Shaping an antibody Fv against the sulfurtransferase TusA

This site on TusA, from Pseudomonadota, asks a binder to handle charge and grease side by side. One helix presents R34, D35 and K38 right next to F39, L41, Y42 and L43, so covering the nonpolar surface risks stripping water from charges that then need partners. Nothing here is measured in a lab: the structures and the effect of every substitution are computed.

Target sequence: MYCPEPVMLLHNKIRDIAEGDLLRVIATDPSTERDIPKFCLYLGHELLETGQDGDRYVYLIKKKAET

Starting Fv: VH: EVQLVESGGGLVQPGGSLRLSCAASGFTLSSYGVHWVRQAPGKGLEWVASIALFLNWISYADSVKGRFTISADTSKNTAYLQMNSLRAEDTAVYYCARENDYSDIINFDYWGQGTLVTVSS VL: DIQMTQSPSSLSASVGDRVTITCRASQSIYNKLAWYQQKPGKAPKLLIYSATSLESGVPSRFSGSRSGTDFTLTISSLQPEDFATYYCQQLSFDYGFSVTFGQGTKVEIK

In silico complex, binder last:
């Protein structure tokens, strides 16, 4: 098992939403600052927002349209 | 220091098989994307395959889909490229490269020395 | 698929010359382009990432720029060690993840 829990959960959540839907992610793990943008790059999803609210890392992702 | 060392290249007949290894040191293979890039003699660079264990993601170039398989053994900190149904067009130096640690782009910051694969009768 | 057109395929220049190499993408790729240098018999070396950002340890005479889908690598004053082949690299998302390199530009001594 080599996939971190936040990314594993993200794979599951992305599967459960429709193409073009938005997914807001709030994480406490600083590794997500690299891993979530990389996830979006590899899978072709749009990373619309990134930010930090105190000790929380926040992301807004738009699921790509499948081709 | 970060190092990647390719091995397993050699001469093979068309239709044959060969397994390349990419031994990594100075970083944990499960934490970085690792990529195979090849270069035919006198030609340019061609991306072949990628594995990113931390993203549970594998990807192949169209030219090798169905024939090549990328994998990794984390206990040996080594990535592999299993090459089947080899063709003359697969003749190249095969590099493995580590993906950079930047969040907004995928580039290759460390490369191995390459291993030569020759597919010839 | 996003296609890259790298030009010129080769050029001859003298030490001290300003050298410009261009990659053109067929679609917008924003700043997701890198430049590599490769010397004969050696692996490529990353020079520029994210179109304009200089990799650590790379001399400041190298710079990258972007204008729309046109990306430029510039060597402000060519040095003897800069005679090499240069490649651009981009990502494609059209049919899943893939990586595309330009065809290369060989910089030769005049």
């Amino acid at each position: 098992m080599y996939c971190p829990e936040p990314v594993m959960l993200l794979h599951n959540k992305i599967r459960d939403i429709a193409e073009g839907d938005l997914l807001r992610v709030i994480a406490t793990d600083p590794s997500t600052e690299r891993d979530i943008p990389k996830f979006c790059l590899y899978l072709g999803h749009e990373l619309l927002e990134t930010g930090q609210d105190g000790d929380r890392y926040v992301y807004l992702i738009k699921k790509k349209a499948e081709t | 220091e970060v190092q990647l060392v390719e091995s397993g290249g050699g001469l093979v007949q068309p239709g044959g098989s060969l397994r390349l290894s990419c031994a990594a040191s100075g970083f944990t293979l499960s934490s970085y994307g690792v990529h195979w890039v090849r270069q035919a003699p006198g030609k340019g660079l061609e991306w072949v395959a990628s594995i990113a264990l931390f993203l549970n993601w594998i990807s192949y170039a169209d030219s090798v889909k169905g024939r090549f398989t990328i994998s990794a053994d984390t206990s040996k900190n080594t990535a592999y490229l299993q090459m089947n149904s080899l063709r003359a067009e697969d003749t190249a130096v095969y590099y493995c490269a580590r993906e950079n640690d930047y969040s907004d782009i995928i580039n290759f910051d460390y490369w191995g020395q390459g291993t030569l694969v020759t597919v010839s009768s | 698929d996003i296609q890259m057109t790298q030009s010129p395929s080769s050029l001859s220049a003298s030490v001290g010359d300003r050298v410009t190499i261009t990659c053109r993408a067929s679609q917008s790729i924003y700043n997701k382009l890198a430049w590599y240098q490769q010397k004969p018999g050696k692996a490529p070396k990353l020079l520029i990432y994210s179109a304009t950002s200089l990799e650590s340890g790379v001399p400041s005479r190298f710079s990258g720029s972007r204008s729309g889908t046109d990306f430029t690598l510039t060597i402000s004053s060519l040095q003897p060690e800069d005679f090499a082949t240069y490649y651009c690299q981009q990502l494609s998302f059209d049919y899943g993840f893939s990586v595309t390199f330009g065809q290369g530009t060989k910089v030769e001594i005049k």

H: and L: mark the binder's heavy and light chains, and residues without a prefix belong to the target. Numbering is sequential along each chain.

At the start, CDR-H3 makes salt bridges from H:E99 to K38 and from H:D101 to R34. Y42 is surrounded by H:H35, H:L55, H:W57, H:I106 and L:F97, among others. Each step is made on, and compared with, the working design, meaning the best so far.

1. With H:S30D/H:F54A, interaction with the target is predicted to be disfavoured. H:S30 in CDR-H1 rests against Y2 and H:F54 in CDR-H2 against R34, but the variant cannot be placed reliably. Either the added charge or the missing ring could be responsible, and neither substitution is kept.

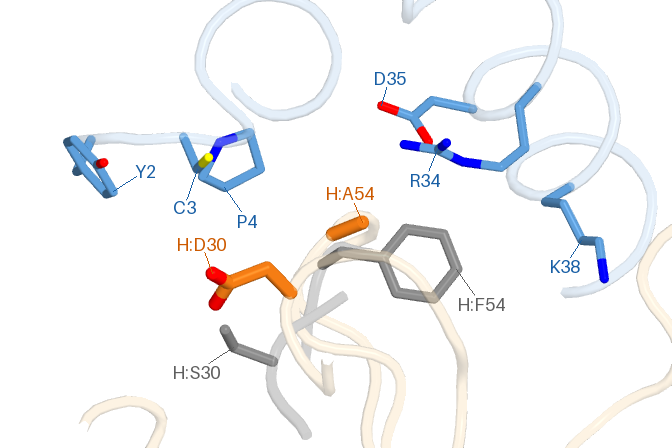
H:S30D/H:F54A near Y2, R34, D35 and K38, with old side chains in gray, new ones in orange and target residues in blue. Each close-up shows one of several predicted models, with close polar atoms joined by dashes; the discussion ignores those that don't recur across predictions.

2. Try H:L55H, and modelled binding drops. This CDR-H2 leucine nestles among K38, F39 and Y42 and has a backbone hydrogen bond to the target's H11. The histidine variant has no dependable pose, but a polar ring is probably a poor replacement in such nonpolar packing. Leucine stays.

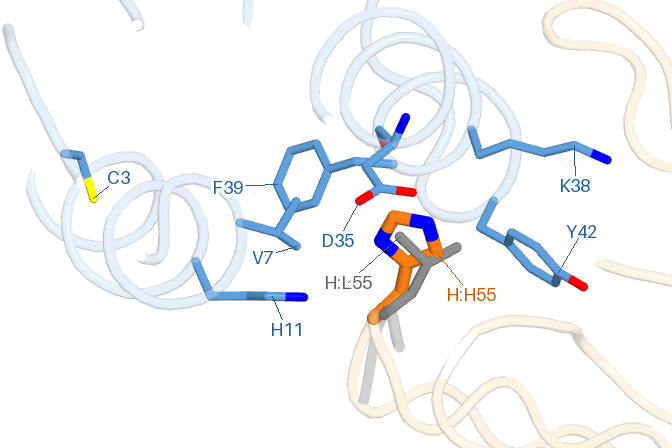
H:L55H among target residues H11, K38, F39 and Y42.

3. H:I105V/L:F93H seems to help predicted binding a great deal. In CDR-H3, H:V105 retains the backbone hydrogen bond to K38. In CDR-L3, phenylalanine simply lies against L41 and G44, whereas histidine hydrogen-bonds to the L41 backbone, contacts Y42, L43, G44 and K64, and adds a backbone hydrogen bond to K64. H:E99 also gains a salt bridge with R34. A ring that can hydrogen-bond plausibly suits the exposed backbone at a helix end, though the two substitutions cannot be credited separately. Both enter the working design.

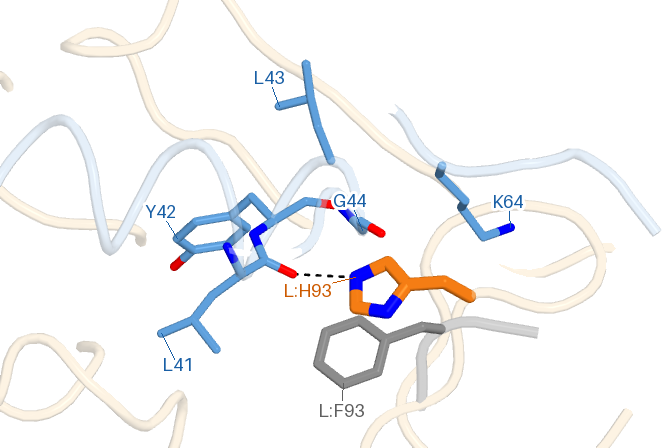
L:F93H beside L41, Y42, L43, G44 and K64.

4. Under H:I106Y, the interaction is expected to be strongly disfavoured. The CDR-H3 isoleucine sits against L41 and Y42, and with tyrosine no trustworthy arrangement emerges. The likely reading is that this spot has too little room for a long, rigid phenol. Isoleucine is retained.

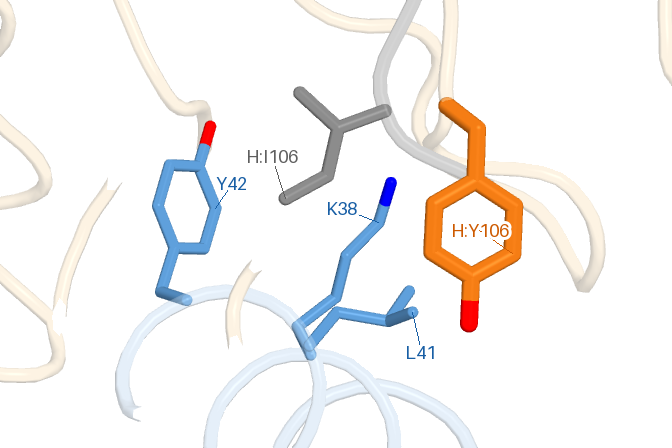
H:I106Y laid onto the earlier design's pose, with K38, L41 and Y42.

5. Put in H:S31Y/H:I106R, and computed binding falls sharply. H:S31 in CDR-H1 has a backbone hydrogen bond to R34, and H:I106 covers L41 and Y42; the variant's contacts are too uncertain to read. Arginine would bring charge onto a nonpolar patch, but the bulky tyrosine may contribute too. Both are dropped.

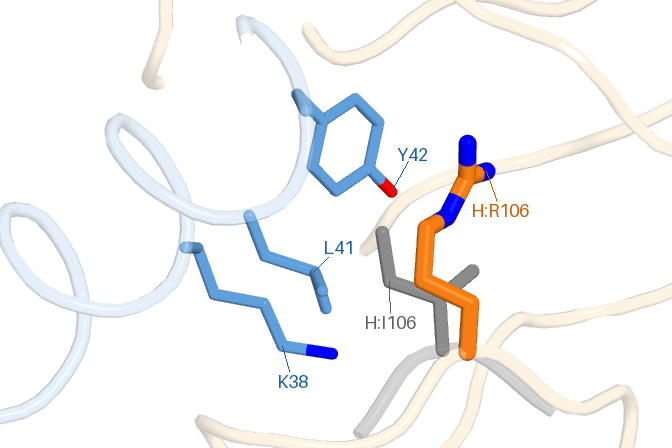
H:I106R with K38, L41 and Y42.

6. H:Y32F/H:H35Y seems not to matter for predicted binding. In CDR-H1, H:Y35 reproduces histidine's hydrogen bond and packing with Y42, while H:F32 only grazes R34, which the tyrosine leans on. L:L91 gains contact with L41, but the H:E99 bridge to R34, the H:V105 bond to K38 and the H:F54 contact with D35 go. The substitutions may be tolerated or may offset each other. The working design is unchanged.

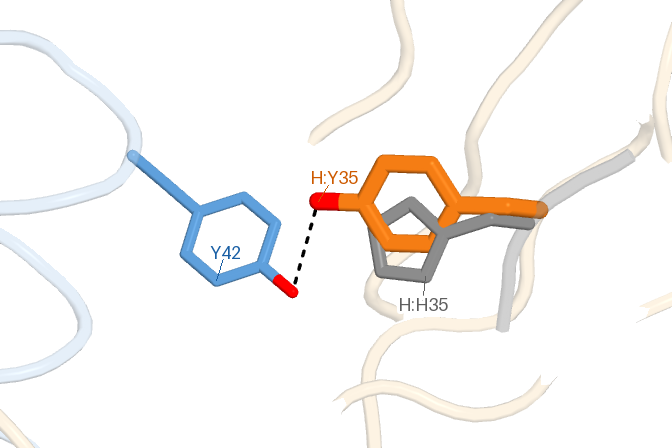
H:H35Y next to Y42.

7. With H:F54P/H:Y102I, the modelled interaction is heavily disfavoured. H:F54 lies against D35 and K38, whereas proline hardly reaches D35. In CDR-H3, the backbone hydrogen bond from H:Y102 to K38 fades to a marginal contact. The neighbouring H:L55 also loses its bond to the target's H11, so proline may be distorting CDR-H2, although its share is not isolated. Neither is kept.

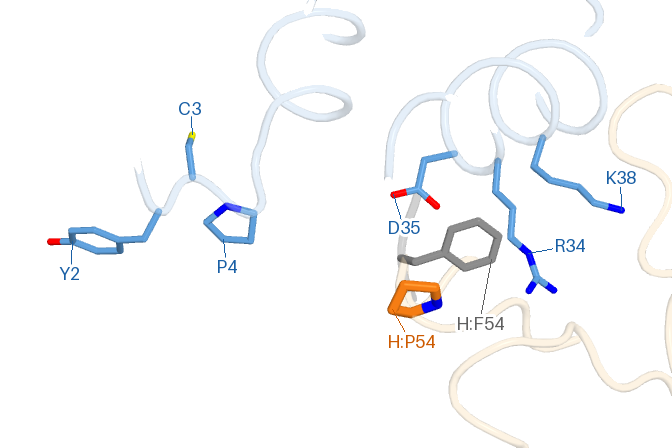
H:F54P near Y2, C3, P4, R34, D35 and K38.

8. Try H:S31V/H:D101N, and predicted binding drops steeply. Both new side chains touch R34, but the backbone hydrogen bond from H:S31 and the salt bridge from H:D101 are gone, as is the H:E99 bridge to the same arginine. Packing around R34 apparently cannot replace its polar partners. The pair is discarded.

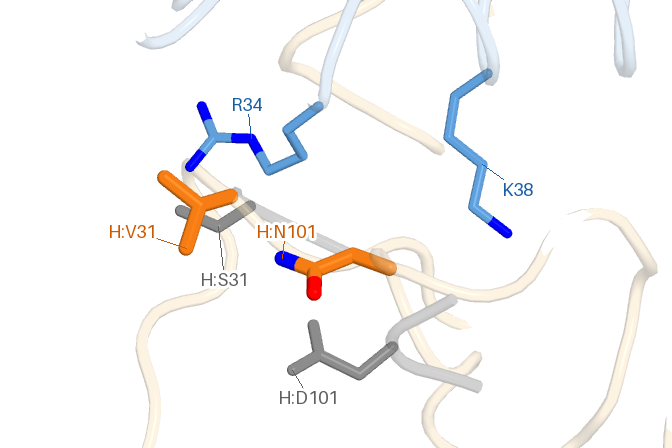
H:S31V/H:D101N with R34 and K38.

9. H:N56G/H:V105E seems to hurt binding in the model. H:N56 in CDR-H2 rests on C3, while glycine merely brushes M1 and C3. Glutamate gives up valine's backbone hydrogen bond to K38 and forms no salt bridge in return, a reminder that nearby opposite charges need suitable geometry to pair. H:S30 and H:T74 also lose interactions with Y2. The working design stands.

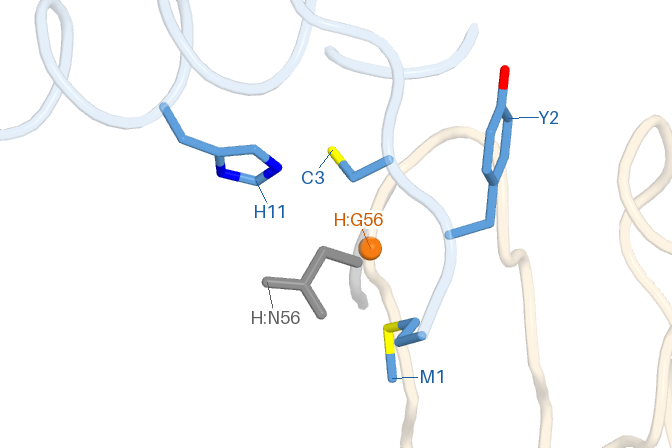
H:N56G near target residues M1, Y2, C3 and H11.

10. Under H:Y102N, interaction with the target is predicted to be favoured. Tyrosine's backbone hydrogen bond to K38 disappears, and asparagine makes no consistent contact. Instead, H:S103 takes up a backbone bond to K38 and H:D101 settles against R34, while H:E99 loses its R34 bridge and K38 packing. These trades do not clearly explain the gain; the smaller residue may let CDR-H3 sit more comfortably. H:Y102N is carried forward.

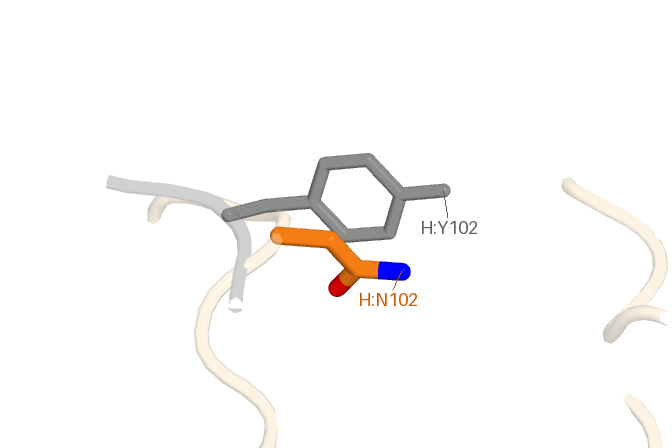
H:Y102N, with no target residue close enough to be drawn.

11. Introduce H:D101K/H:I106D, and modelled binding plunges. The originals supply a salt bridge to R34 and nonpolar cover for L41 and Y42, and the variant finds no reliable placement. Lysine would face a like charge, and aspartate would be costly to bury, so either could account for the result. Neither survives.

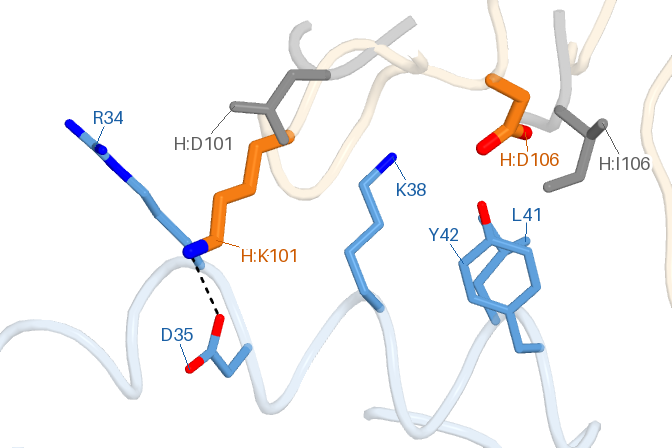
H:D101K/H:I106D with R34, D35, K38, L41 and Y42.

12. H:N56V/L:F97L seems to hurt predicted binding badly. Valine leaves asparagine's contact with C3 and only skims V7, M8 and H11 on the target, while framework residue H:T74 loses hold of Y2. In CDR-L3, leucine still meets Y42 as phenylalanine does. The cost could come from the shift near the target's N-terminus or from losing an aromatic partner for Y42. Both are set aside.

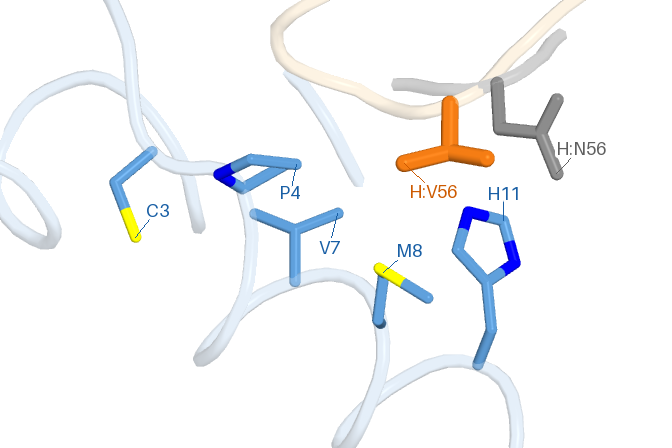
H:N56V near target residues C3, P4, V7, M8 and H11.

13. With H:F54M/H:N56Y, the interaction is expected to be disfavoured. Methionine touches D35 in place of phenylalanine's R34 and K38. Tyrosine trades C3 for a hydrogen bond to E5 and packing against V7 and M8, and H:T74 again parts from Y2. The new contacts apparently do not repay those they displace, so the working design stays.

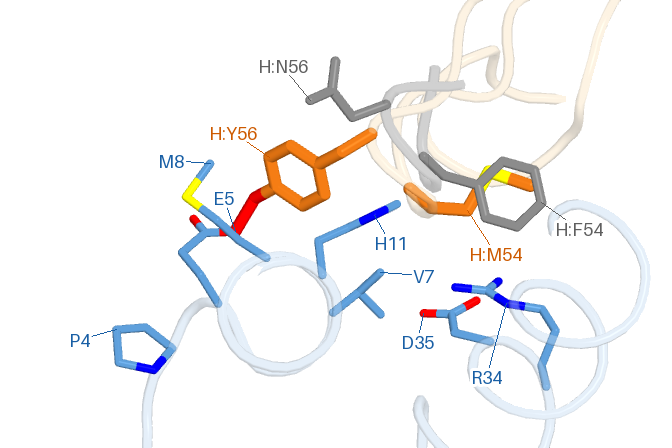
H:F54M/H:N56Y with E5, V7, M8, R34 and D35.

14. Try H:I106D/L:H93F, and computed binding falls a long way. Aspartate keeps none of isoleucine's steady contact with L41 and Y42. The restored phenylalanine touches both, but lacks histidine's hydrogen bonds to L41 and K64, and H:H35 lets go of Y42. Because the aspartate comes along, this is no clean test of the reversion. Both are rejected.

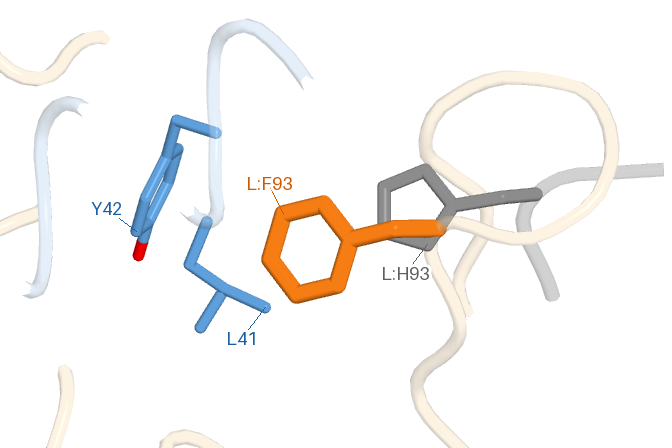
L:H93F with L41 and Y42, the old binder laid onto the new pose.

15. H:S30D/H:S31T looks very damaging to predicted binding. Aspartate scarcely reaches Y2, where serine makes contact, while threonine preserves the backbone hydrogen bond to R34. Further off, H:D101 loses its salt bridge with R34. That indirect loss may be the cost, echoing step 8, though it cannot be assigned to either substitution. Both serines stay.

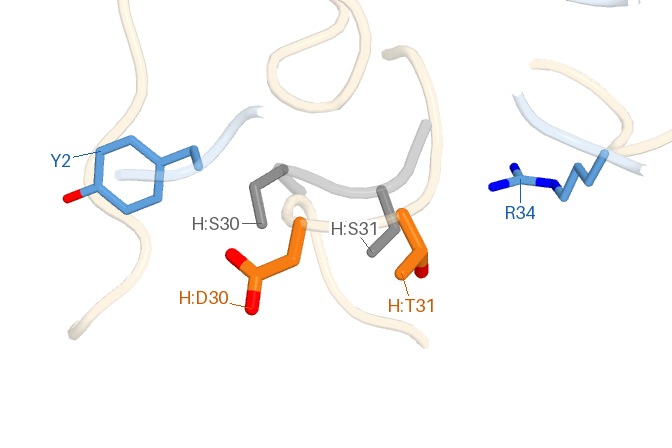
H:S30D/H:S31T beside Y2 and R34.

16. Under L:H93W, the modelled interaction is strongly disfavoured. Tryptophan still hydrogen-bonds to the L41 backbone and to K64, and adds a bond to the Y42 backbone. Its packing, however, covers L41 and G44 instead of Y42, L43, G44 and K64, and heavy-chain contacts around R34 and K38 rearrange. The contacts hardly explain so large a loss; perhaps the bigger ring nudges the whole Fv. Histidine remains.

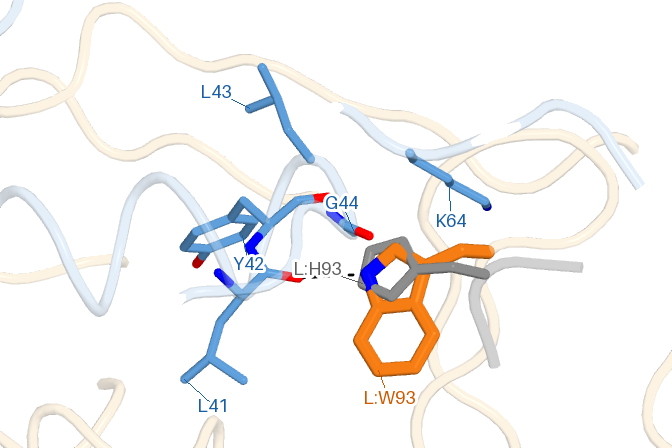
L:H93W beside L41, Y42, L43, G44 and K64.

17. Put in H:E99D/H:S103A, and predicted binding rises. The shorter acid keeps the K38 salt bridge along with the hydrogen bond and packing at Y42. Alanine exchanges serine's backbone bond to K38 for contact with P37, while H:N102 and H:V105 pick up backbone bonds to K38. CDR-H3 may fit more closely around the lysine, through either substitution or both. The pair joins the working design.

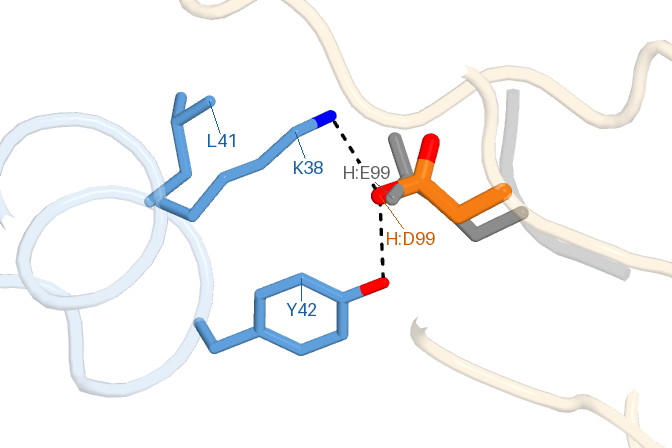
H:E99D with K38, L41 and Y42.

The best design overall carries H:E99D/H:Y102N/H:S103A/H:I105V/L:F93H. It is predicted to bind far better than the start, and its interface is modelled with confidence.

Final Fv: VH: EVQLVESGGGLVQPGGSLRLSCAASGFTLSSYGVHWVRQAPGKGLEWVASIALFLNWISYADSVKGRFTISADTSKNTAYLQMNSLRAEDTAVYYCARDNDNADVINFDYWGQGTLVTVSS VL: DIQMTQSPSSLSASVGDRVTITCRASQSIYNKLAWYQQKPGKAPKLLIYSATSLESGVPSRFSGSRSGTDFTLTISSLQPEDFATYYCQQLSHDYGFSVTFGQGTKVEIK

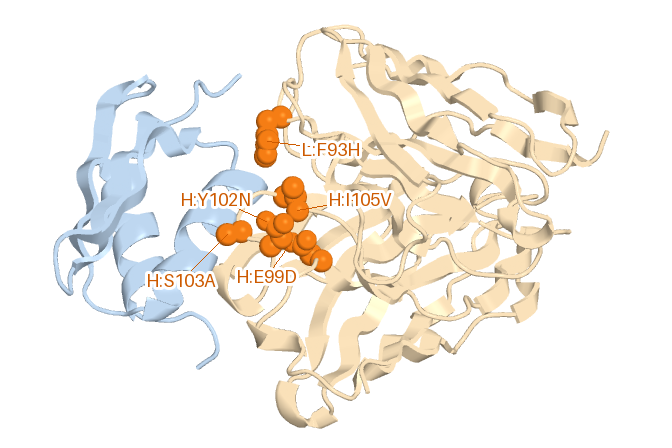
The whole final complex, with the target in pale blue, the binder in pale orange and side chains that differ from the start as orange spheres.

For the charged part of the helix, the predictions favour acidic partners: H:D101 for R34 and H:D99 for K38. Backbone hydrogen bonds support them, from H:S31 to R34 and from H:N100, H:N102 and H:V105 to K38. Compact side chains appear to suit this stretch of CDR-H3, though only H:Y102N shows its benefit alone.

Around L41 and Y42, they favour nonpolar packing from H:L55 and H:I106, alongside the rings of H:W57 and L:F97. At the helix end, the favoured choice is L:H93, a modest ring able to hydrogen-bond to the target backbone. Toward the other edge, H:F54 and H:N56 are best retained, since every variant replacing either fares worse, albeit always with a second substitution.

The clearest things to avoid, each predicted to weaken binding on its own, are histidine in place of H:L55, tyrosine in place of H:I106 and tryptophan in place of L:H93. The paired substitutions also argue against charge at H:I106, larger residues at H:S30 and H:S31, and changes that cost R34 its salt bridge with H:D101.